The target is a thiamine-binding protein domain-containing protein from Bacillota, possibly a single domain of it.

Target sequence: MAVLQINVTPLGTEESSISSFVSEACKIARDKGLKFEVNPMSTVIEGHQSELFDVAQKMHEMPFQMGANRVITSITIDERTDKQTDMENMVEAVTQKLD

Starting nanobody, numbered sequentially along the chain: QVQLVESGGGLVQPGGSLRLSCAASGSSFYYLGKGWYRQAPGKQRELVAHIFFDGSTDYADSVKGRFTISRDNAKNTVYLQMNSLKPEDTAVYYCNEEPLEERGLSLRYYPDYVSWGQGTQVTVSS

Predicted structure:
């Protein structure tokens, strides 16, 4: 299991299209049955590595279908093989160390 | 915790109509979507119709043009209008709600937190 953070920035679209894109991105992750989190600056998705890259590609491609002429996408993936990683465990591990 | 109650099922002749209702109590203020699914004996539960928080809809090919999903957010109710019913529409119909958990400025979706109703039987026979 891995965690992928994605930020997709469509260019050449109207501002109302940005909220429609976030909605469509959620549908992509939901259709794959994945846990995700929508943040003010990004979307974080949990899943197997191959699924995450497939979803990220679809999220990058979708704004072109909605009329964007240029898309800038940032992806960060975190995967480890020595224990299970998820969005909840990553936050809890940091919180416990700060005590 | 969301509690969902379906109603409006029953026995109807082919070509008939039914309107299903799904009333929610304890509904989340934020949700990804609400939907209707059906399960015939010996088959897997399948999507019938879904309405997302932005108002967009999705339908199974087998029901397009015959079924319409709608919602009344003030009543926390989602509806399924079923027209031109066929024997193959016979199934138990379930509604669901896909809650979003608010975490500070973020919204989190857990597939396992999807709430389901008890189901309502729809039977189409002459």
């Amino acid at each position: 299991m891995a965690v992928l953070q994605i930020n997709v920035t469509p260019l050449g679209t109207e501002e109302s299209s940005i909220s429609s894109f976030v909605s469509e991105a959620c549908k992509i992750a939901r259709d794959k049955g994945l846990k995700f989190e929508v943040n003010p600056m990004s979307t974080v998705i949990e899943g197997h590595q191959s699924e995450l890259f497939d979803v990220a590609q679809k999220m990058h491609e979708m704004p072109f279908q909605m009329g964007a002429n240029r898309v800038i996408t940032s992806i960060t993936i975190d995967e480890r093989t020595d224990k299970q990683t998820d969005m909840e465990n990553m936050v809890e591990a940091v919180t416990q160390k700060l005590d | 915790q969301v509690q969902l109650v379906e109603s409006g099922g029953g026995l109807v002749q082919p070509g008939g109509s039914l309107r299903l209702s799904c009333a929610a109590s304890g509904s989340s203020f934020y949700y990804l979507g609400k939907g209707w699914y059906r399960q015939a004996p010996g088959k897997q539960r399948e999507l019938v119709a879904h309405i997302f928080f932005d108002g967009s809809t999705d339908y199974a090919d087998s029901v397009k043009g015959r079924f319409t999903i709608s919602r009344d957010n003030a009543k926390n109710t989602v509806y399924l209008q079923m027209n031109s019913l066929k024997p193959e529409d016979t199934a138990v119909y379930y509604c669901n709600e896909e809650p979003l958990e608010e975490r500070g400025l973020s919204l989190r979706y857990y597939p396992d937190y999807v709430s389901w109703g008890q189901g309502t039987q729809v039977t189409v026979s002459s």

All structures and binding effects here are computed predictions, not measurements.

The first mutant swaps the nanobody's Leu107 to Gln and Tyr109 to Leu, both in CDR3. Their backbones hydrogen-bond to the target's Val38 and Phe36 respectively, and Tyr109 also rests against Arg30 and Phe36. Predicted binding is far weaker than for the starting design, which remains the incumbent. No reliable pose emerges, perhaps because the original side chains help hold the loop against the target's strand.

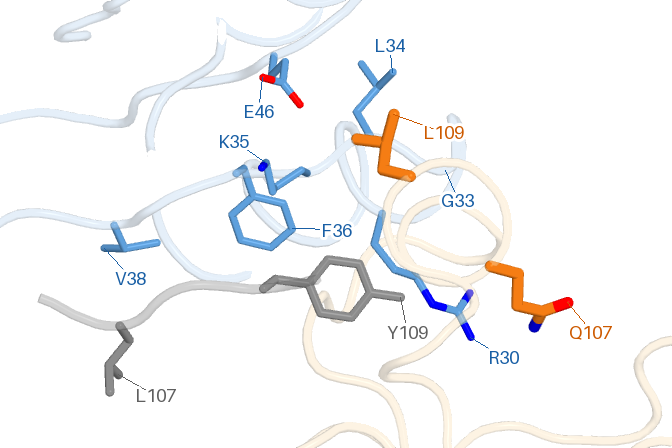
Leu107 to Gln and Tyr109 to Leu, overlaid on the earlier pose near target Arg30, Phe36 and Val38, with old side chains gray, new ones orange and target residues blue. In every panel, a dashed line is a polar contact in that particular model; the discussion ignores those that don't recur across predictions.

The next mutant takes Tyr109 to Leu alone, replacing the ring that lies against the target's Arg30 and Phe36. It is a far poorer predicted binder, with no dependable pose. Leucine can make the same backbone hydrogen bond, so the loss probably concerns the ring, whose flat face suits both an arginine and another aromatic.

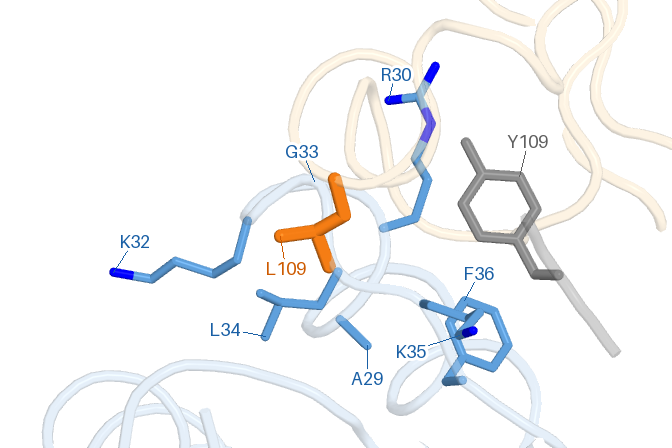
Tyr109 to Leu, overlaid on the earlier pose near target Arg30, Lys35 and Phe36.

Glu98 to Asp shortens a CDR3 residue that forms a salt bridge with the target's Arg30. The modelled interaction gets much weaker, and the nanobody's placement becomes uncertain. Since the charge is unchanged, the likely problem is reach: aspartate is one carbon shorter.

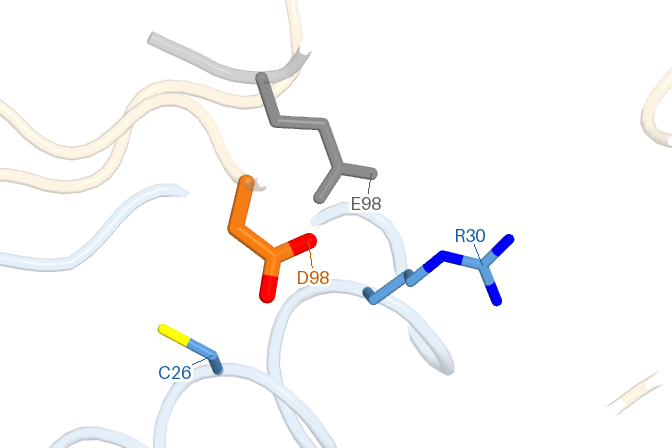
Glu98 to Asp, with target Cys26 and Arg30.

Leu32 to Glu in CDR1 comes with Phe52 to Leu in CDR2. Leu32 touches the target's Arg30 and Phe36, while Phe52 lies along Lys27 and Arg30. This mutant is predicted to bind far worse and has no trustworthy pose. Burying a charge or removing a ring could each be costly, even beside basic residues, whose long stems offer nonpolar surface.

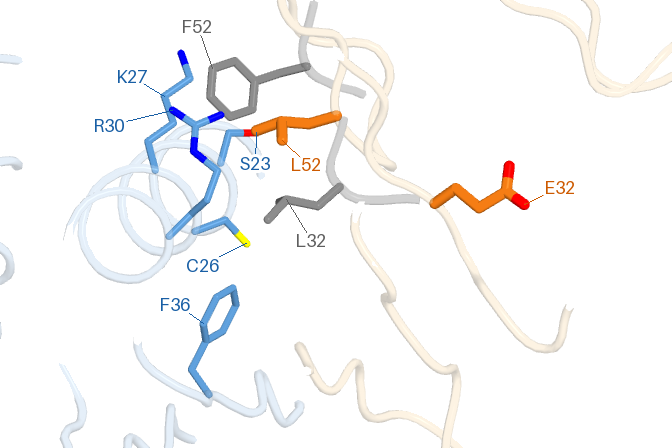
Leu32 to Glu and Phe52 to Leu, with target Lys27, Arg30 and Phe36.

Another mutant pairs Leu32 to Val with Leu107 to Ile, changing the contact with the target's Arg30 and Phe36 and the residue backbone-bonded to Val38. By the score it is greatly inferior, and no clear pose is found. Both swaps stay hydrophobic but branch closer to the backbone, so shape may matter as much as greasiness.

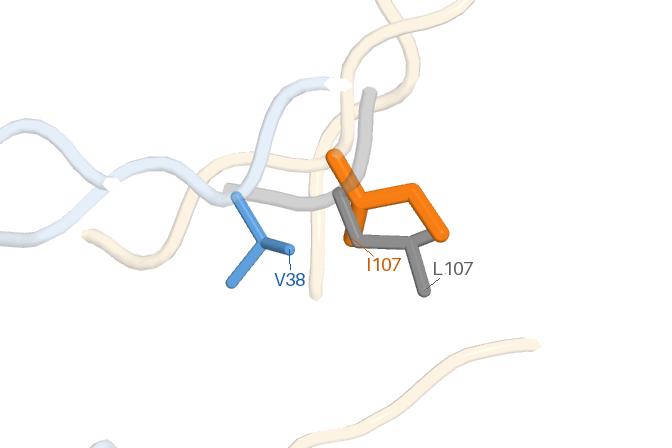
Leu107 to Ile, with target Val38.

Glu98 to Arg, Ser106 to Arg and Tyr110 to Gly arrive together in CDR3. Glu98 pairs with the target's Arg30, Ser106 touches Glu37 and hydrogen-bonds to Asn39, and Tyr110 leans on Lys35 and hydrogen-bonds to Glu88. Predicted binding is much weaker, with the pose unresolved. A positive charge facing Arg30 is a plausible cause, though the other swaps also remove interacting side chains.

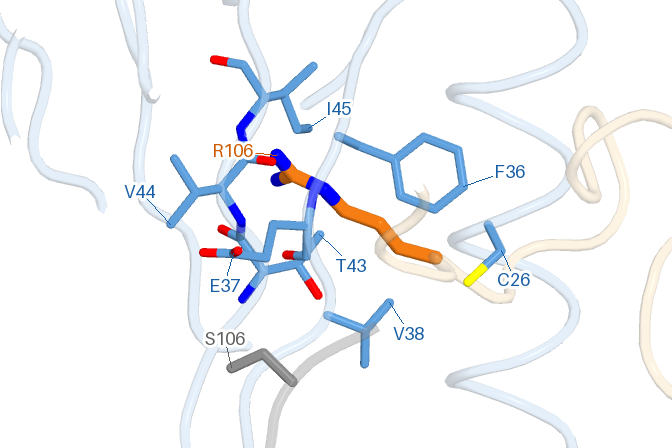
Ser106 to Arg, overlaid on the earlier pose near target Phe36, Glu37 and Val38.

Pro111 to Gly changes only the CDR3 residue nestled against the target's Leu34 and Lys35. The result is a much poorer predicted binder that cannot be placed reliably. Proline supplies a compact contact and restricts the backbone, and glycine presumably gives up both benefits.

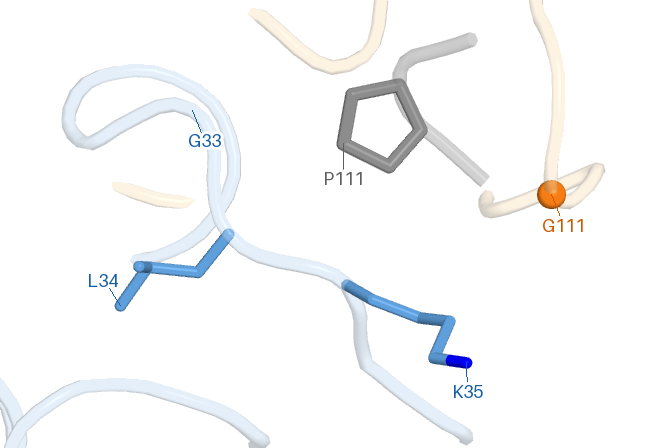
Pro111 to Gly, overlaid on the earlier pose near target Gly33, Leu34 and Lys35.

Next come Asp54 to Phe, Ser106 to Leu and Arg108 to Thr. Asp54, in CDR2, hydrogen-bonds to the target's Ser23 and pairs with Lys27, though it lies near the like-charged Glu24. Ser106 bonds to Asn39, while Arg108 touches Met87 and forms salt bridges with Glu37 and Glu88. The modelled interaction gets far weaker and yields no firm pose. Any relief from repulsion near Glu24 seems outweighed by the loss of polar partners.

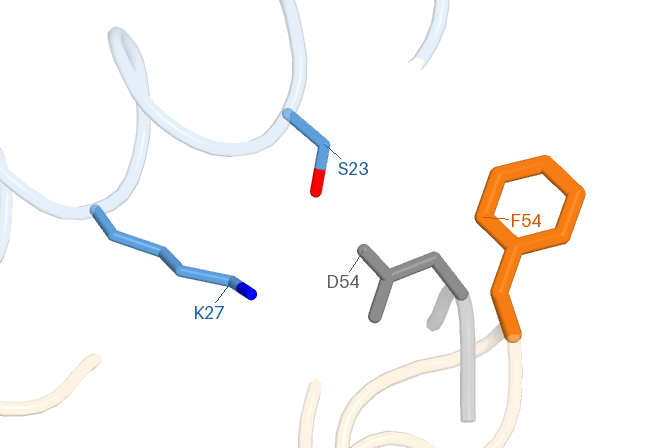
Asp54 to Phe, overlaid on the earlier pose near target Ser23 and Lys27.

Leu32 to Glu now joins Phe53 to Met and Leu105 to Val. The original residues touch the target's Arg30 and Phe36, its Ser23, and its Pro40, respectively. This mutant is far inferior by the score, and its pose is uncertain. Glu32 is again a suspect, but it is never tested alone, and the other swaps may loosen their own contacts.

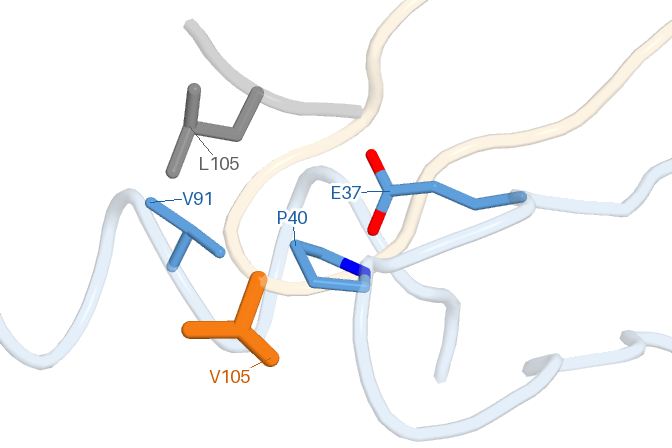
Leu105 to Val, overlaid on the earlier pose near target Glu37, Pro40 and Val91.

Glu98 to Gln, Ser106 to Arg and Leu107 to Phe alter the residues that bond to the target's Arg30, Asn39 and Val38, respectively. The mutant is predicted to bind much worse, with no credible pose. Glutamine keeps glutamate's length but cannot form a salt bridge, and arginine may crowd the serine's site. The phenylalanine's own effect cannot be separated out.

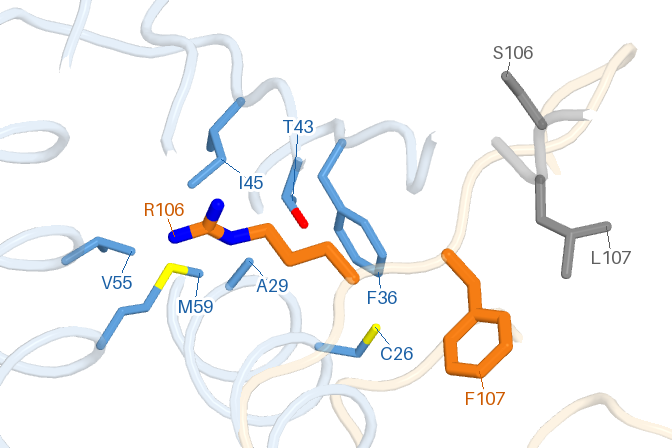
Ser106 to Arg and Leu107 to Phe, overlaid on the earlier pose near target Cys26, Phe36 and Thr43.

In CDR1, Tyr30 to Phe accompanies Leu32 to Met. The nanobody's Tyr30 has no steady target contact, whereas Leu32 touches the target's Arg30 and Phe36. Predicted binding is stronger, and this mutant becomes the incumbent. Phe30 still makes no steady contact, while Met32 lies along the target's helix at Cys26, Lys27 and Arg30. Its flexible, unbranched chain may fit better there, although neither swap is isolated.

Elsewhere, the nanobody's Arg103 gains a salt bridge to the target's Glu37, and Arg108 comes near the like-charged Lys35. The nanobody's His50 stops pressing against Arg30 but keeps its hydrogen bond, and Tyr110 loses its bond to Glu88.

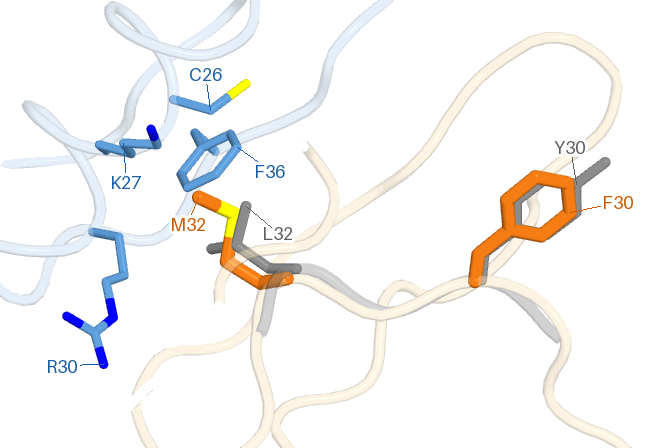
Tyr30 to Phe and Leu32 to Met, with target Cys26, Lys27, Arg30 and Phe36.

On this new background come Met32 to Leu, Phe53 to Trp and Pro111 to Gly. Met32 lines the target's helix, Phe53 touches Ser23, and Pro111 meets Gly33, Leu34 and Lys35. The modelled interaction gets much weaker, without a settled pose. Gly111 was damaging by itself earlier and could be enough to explain this, so little is learned about tryptophan.

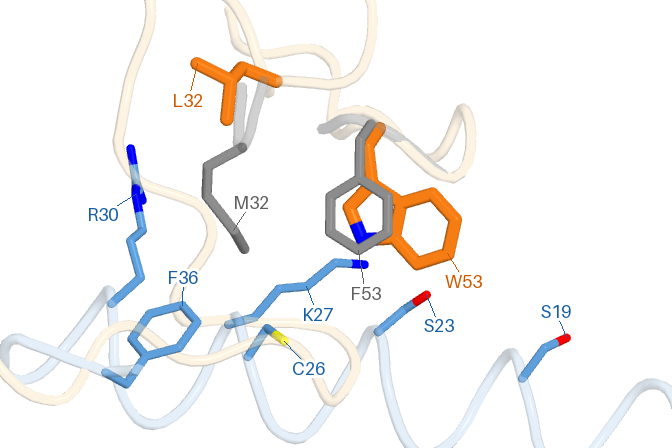
Met32 to Leu and Phe53 to Trp, overlaid on the earlier pose near target Ser23, Lys27 and Arg30.

Pro111 to Ile puts a larger hydrophobic residue at the contact with the target's Gly33, Leu34 and Lys35. It gives a far poorer predicted binder with no reliable placement. With both smaller and larger replacements faring badly, proline's particular shape or backbone constraint appears to be what counts.

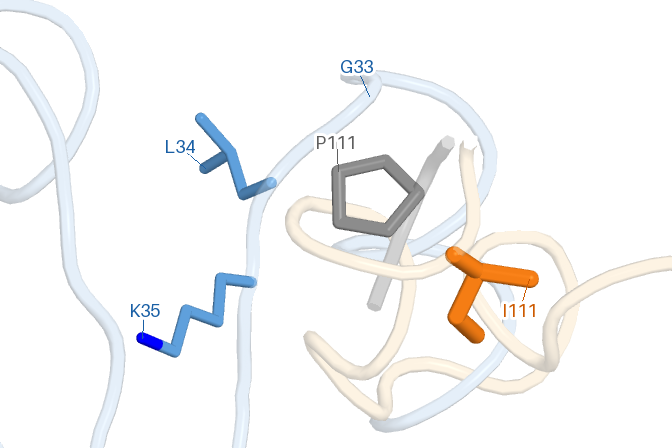
Pro111 to Ile, overlaid on the earlier pose near target Gly33, Leu34 and Lys35.

Ser106 to His, Tyr109 to Asn and Tyr110 to Met change residues that meet the target's Glu37 and Asn39, its Arg30 and Phe36, and its Lys35, respectively. The mutant is predicted to bind far worse, and no convincing pose appears. Losing the ring at 109 may suffice, given the earlier result with leucine.

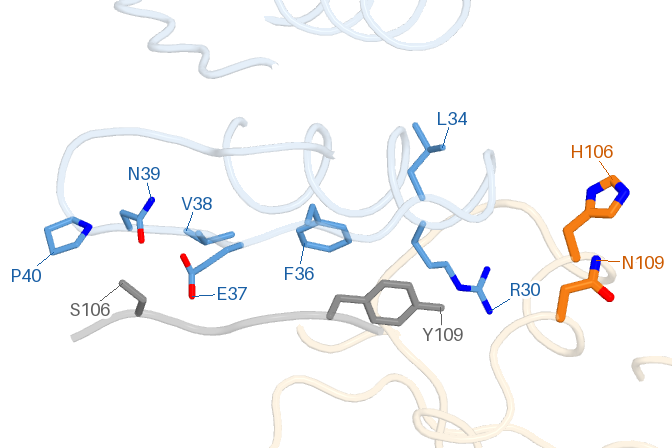
Ser106 to His and Tyr109 to Asn, overlaid on the earlier pose near target Arg30, Phe36, Glu37 and Asn39.

Phe52 to Asn is combined with Leu105 to Phe and Ser106 to Gly. Phe52 covers the target's Lys27 and Arg30, Leu105 touches Pro40, and Ser106 touches Glu37 and bonds to Asn39. This mutant is inferior by the score. Asn52 still touches Lys27 and hydrogen-bonds to Arg30, and Phe105 keeps Pro40, but Gly106 only grazes the strand. The nanobody's Met32 gains contact with the target's Phe36, while the His50 bond to Arg30 and the Arg103 bridge to Glu37 disappear. The new contacts apparently do not repay those lost.

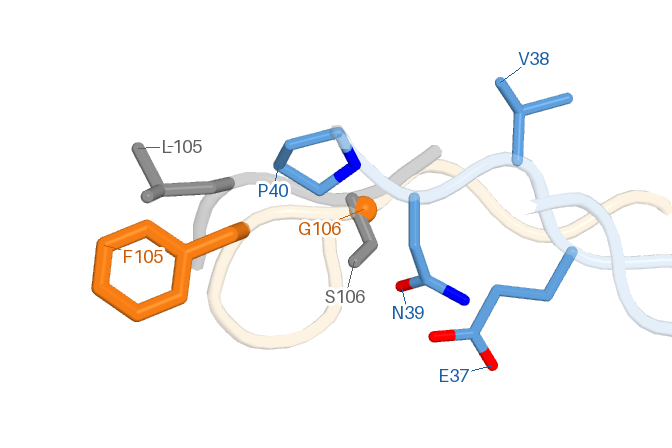
Leu105 to Phe and Ser106 to Gly, with target Glu37, Val38, Asn39 and Pro40.

Another mutant carries His50 to Arg, Phe52 to Ile and Pro111 to Val. His50 hydrogen-bonds to the target's Arg30, Phe52 rests on Lys27 and Arg30, and Pro111 meets the Gly33 to Lys35 loop. Predicted binding is far weaker, leaving the pose undefined. Arg50 may repel the target's arginine, and the proline's loss is a likely cost too.

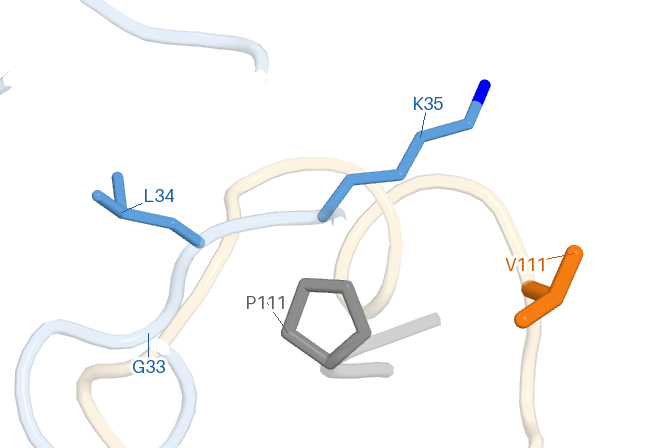
Pro111 to Val, overlaid on the earlier pose near target Gly33, Leu34 and Lys35.

Glu102 to Arg reverses the charge of a CDR3 residue with no steady target contact. The mutant is a better predicted binder and becomes the incumbent. Arg102 makes no steady contact either, so the contacts do not explain the gain. Longer-range attraction to this acidic target is one possibility.

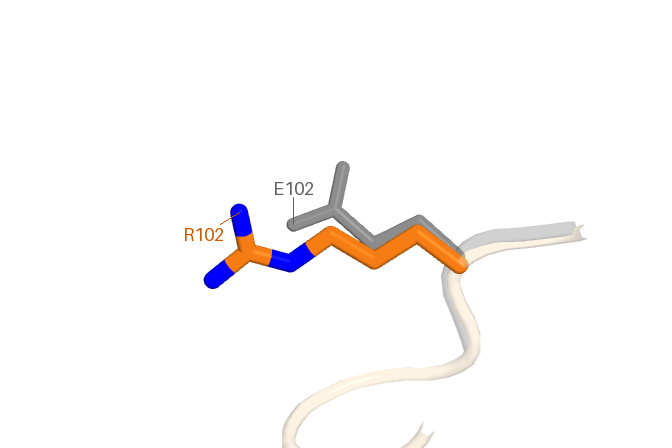
Glu102 to Arg, with no target residue close enough to be drawn.

Gly33 to Ala in CDR1 comes with Pro99 to His and Leu107 to Phe in CDR3. The first two positions lack steady target contacts, while Leu107 is backbone-bonded to the target's Val38. The modelled interaction gets stronger, and all three swaps pass into the new incumbent. Ala33 brushes the target's Arg30, and His99 has no steady contact. Phe107 keeps the backbone bond and adds side-chain contact with Cys26 and Val38. Covering this nonpolar patch may help, though the swaps share the credit. The earlier poor showing of a Phe107 mutant may therefore reflect its companion swaps.

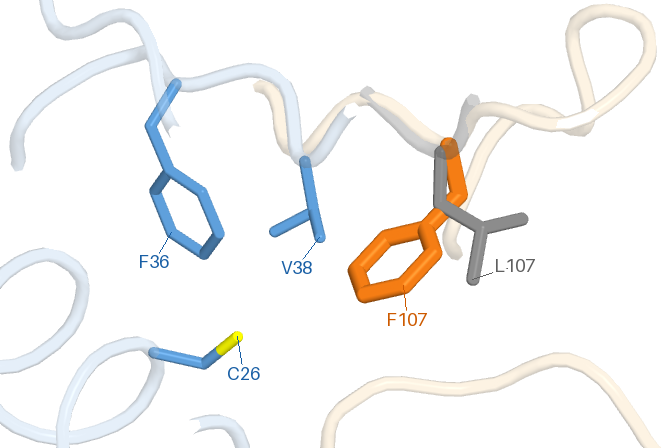
Leu107 to Phe, with target Cys26, Phe36 and Val38.

Phe53 to Asp, Arg103 to Leu and Arg108 to Leu are made together. Phe53 now touches the target's Ser23 and Cys26, and both arginines pair with Glu37. Arg108 also pairs with Glu88, touches Met87 and sits near Lys35. The mutant is predicted to bind much worse and has no dependable pose. Probable costs are the lost salt bridges and a charge in place of a ring against the helix.

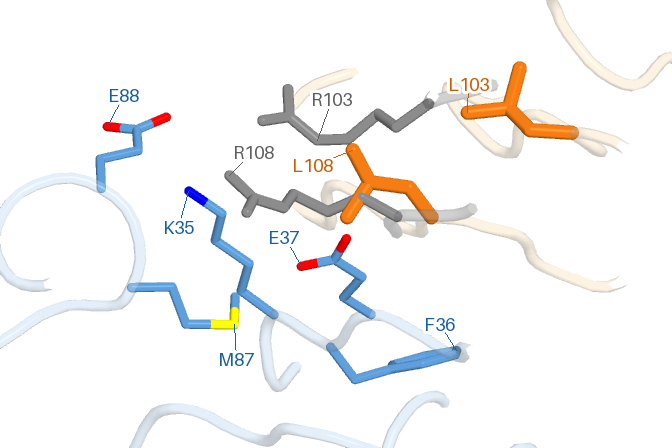
Arg103 to Leu and Arg108 to Leu, with target Lys35, Glu37, Met87 and Glu88.

The best design overall carries Tyr30 to Phe, Leu32 to Met, Gly33 to Ala, Pro99 to His, Glu102 to Arg and Leu107 to Phe. Its predicted binding is far stronger than the starting nanobody's, and its interface is modelled with confidence.

Final sequence: QVQLVESGGGLVQPGGSLRLSCAASGSSFFYMAKGWYRQAPGKQRELVAHIFFDGSTDYADSVKGRFTISRDNAKNTVYLQMNSLKPEDTAVYYCNEEHLERRGLSFRYYPDYVSWGQGTQVTVSS

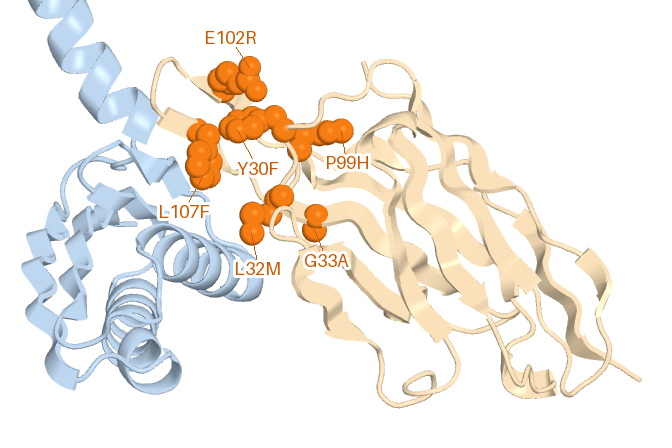
The final complex, with the target pale blue, the nanobody pale orange and side chains that differ from the start as orange spheres.

The predictions favor a binder that grips both the target's helix around Arg30 and the neighbouring strand. At the helix, they favor a full-length glutamate at binder position 98 to pair with Arg30, surrounded by Met32, Phe52 and the ring of Tyr109. The binder's Asp54 and Ser56 give the target's Lys27 polar partners, and Phe53 covers Ser23 and Cys26.

Along the strand, the favored CDR3 makes backbone bonds from positions 107 and 109 to the target's Val38 and Phe36, with an aromatic side chain at each. A small polar Ser106 suits the target's Asn39, and a hydrophobic residue at 105 suits Pro40. The binder's Arg103 and Arg108 answer the acidic Glu37, with Arg108 and Tyr110 also reaching Glu88, while Pro111 fits the target's Gly33 to Lys35 loop.

Single swaps give the clearest warnings: avoid shortening Glu98, losing the ring at 109 or replacing Pro111. Combined swaps argue more tentatively against charges at 32 and 53, bulk at 106, positive charge facing the target's Arg30 and removing the arginines that meet its acidic patch.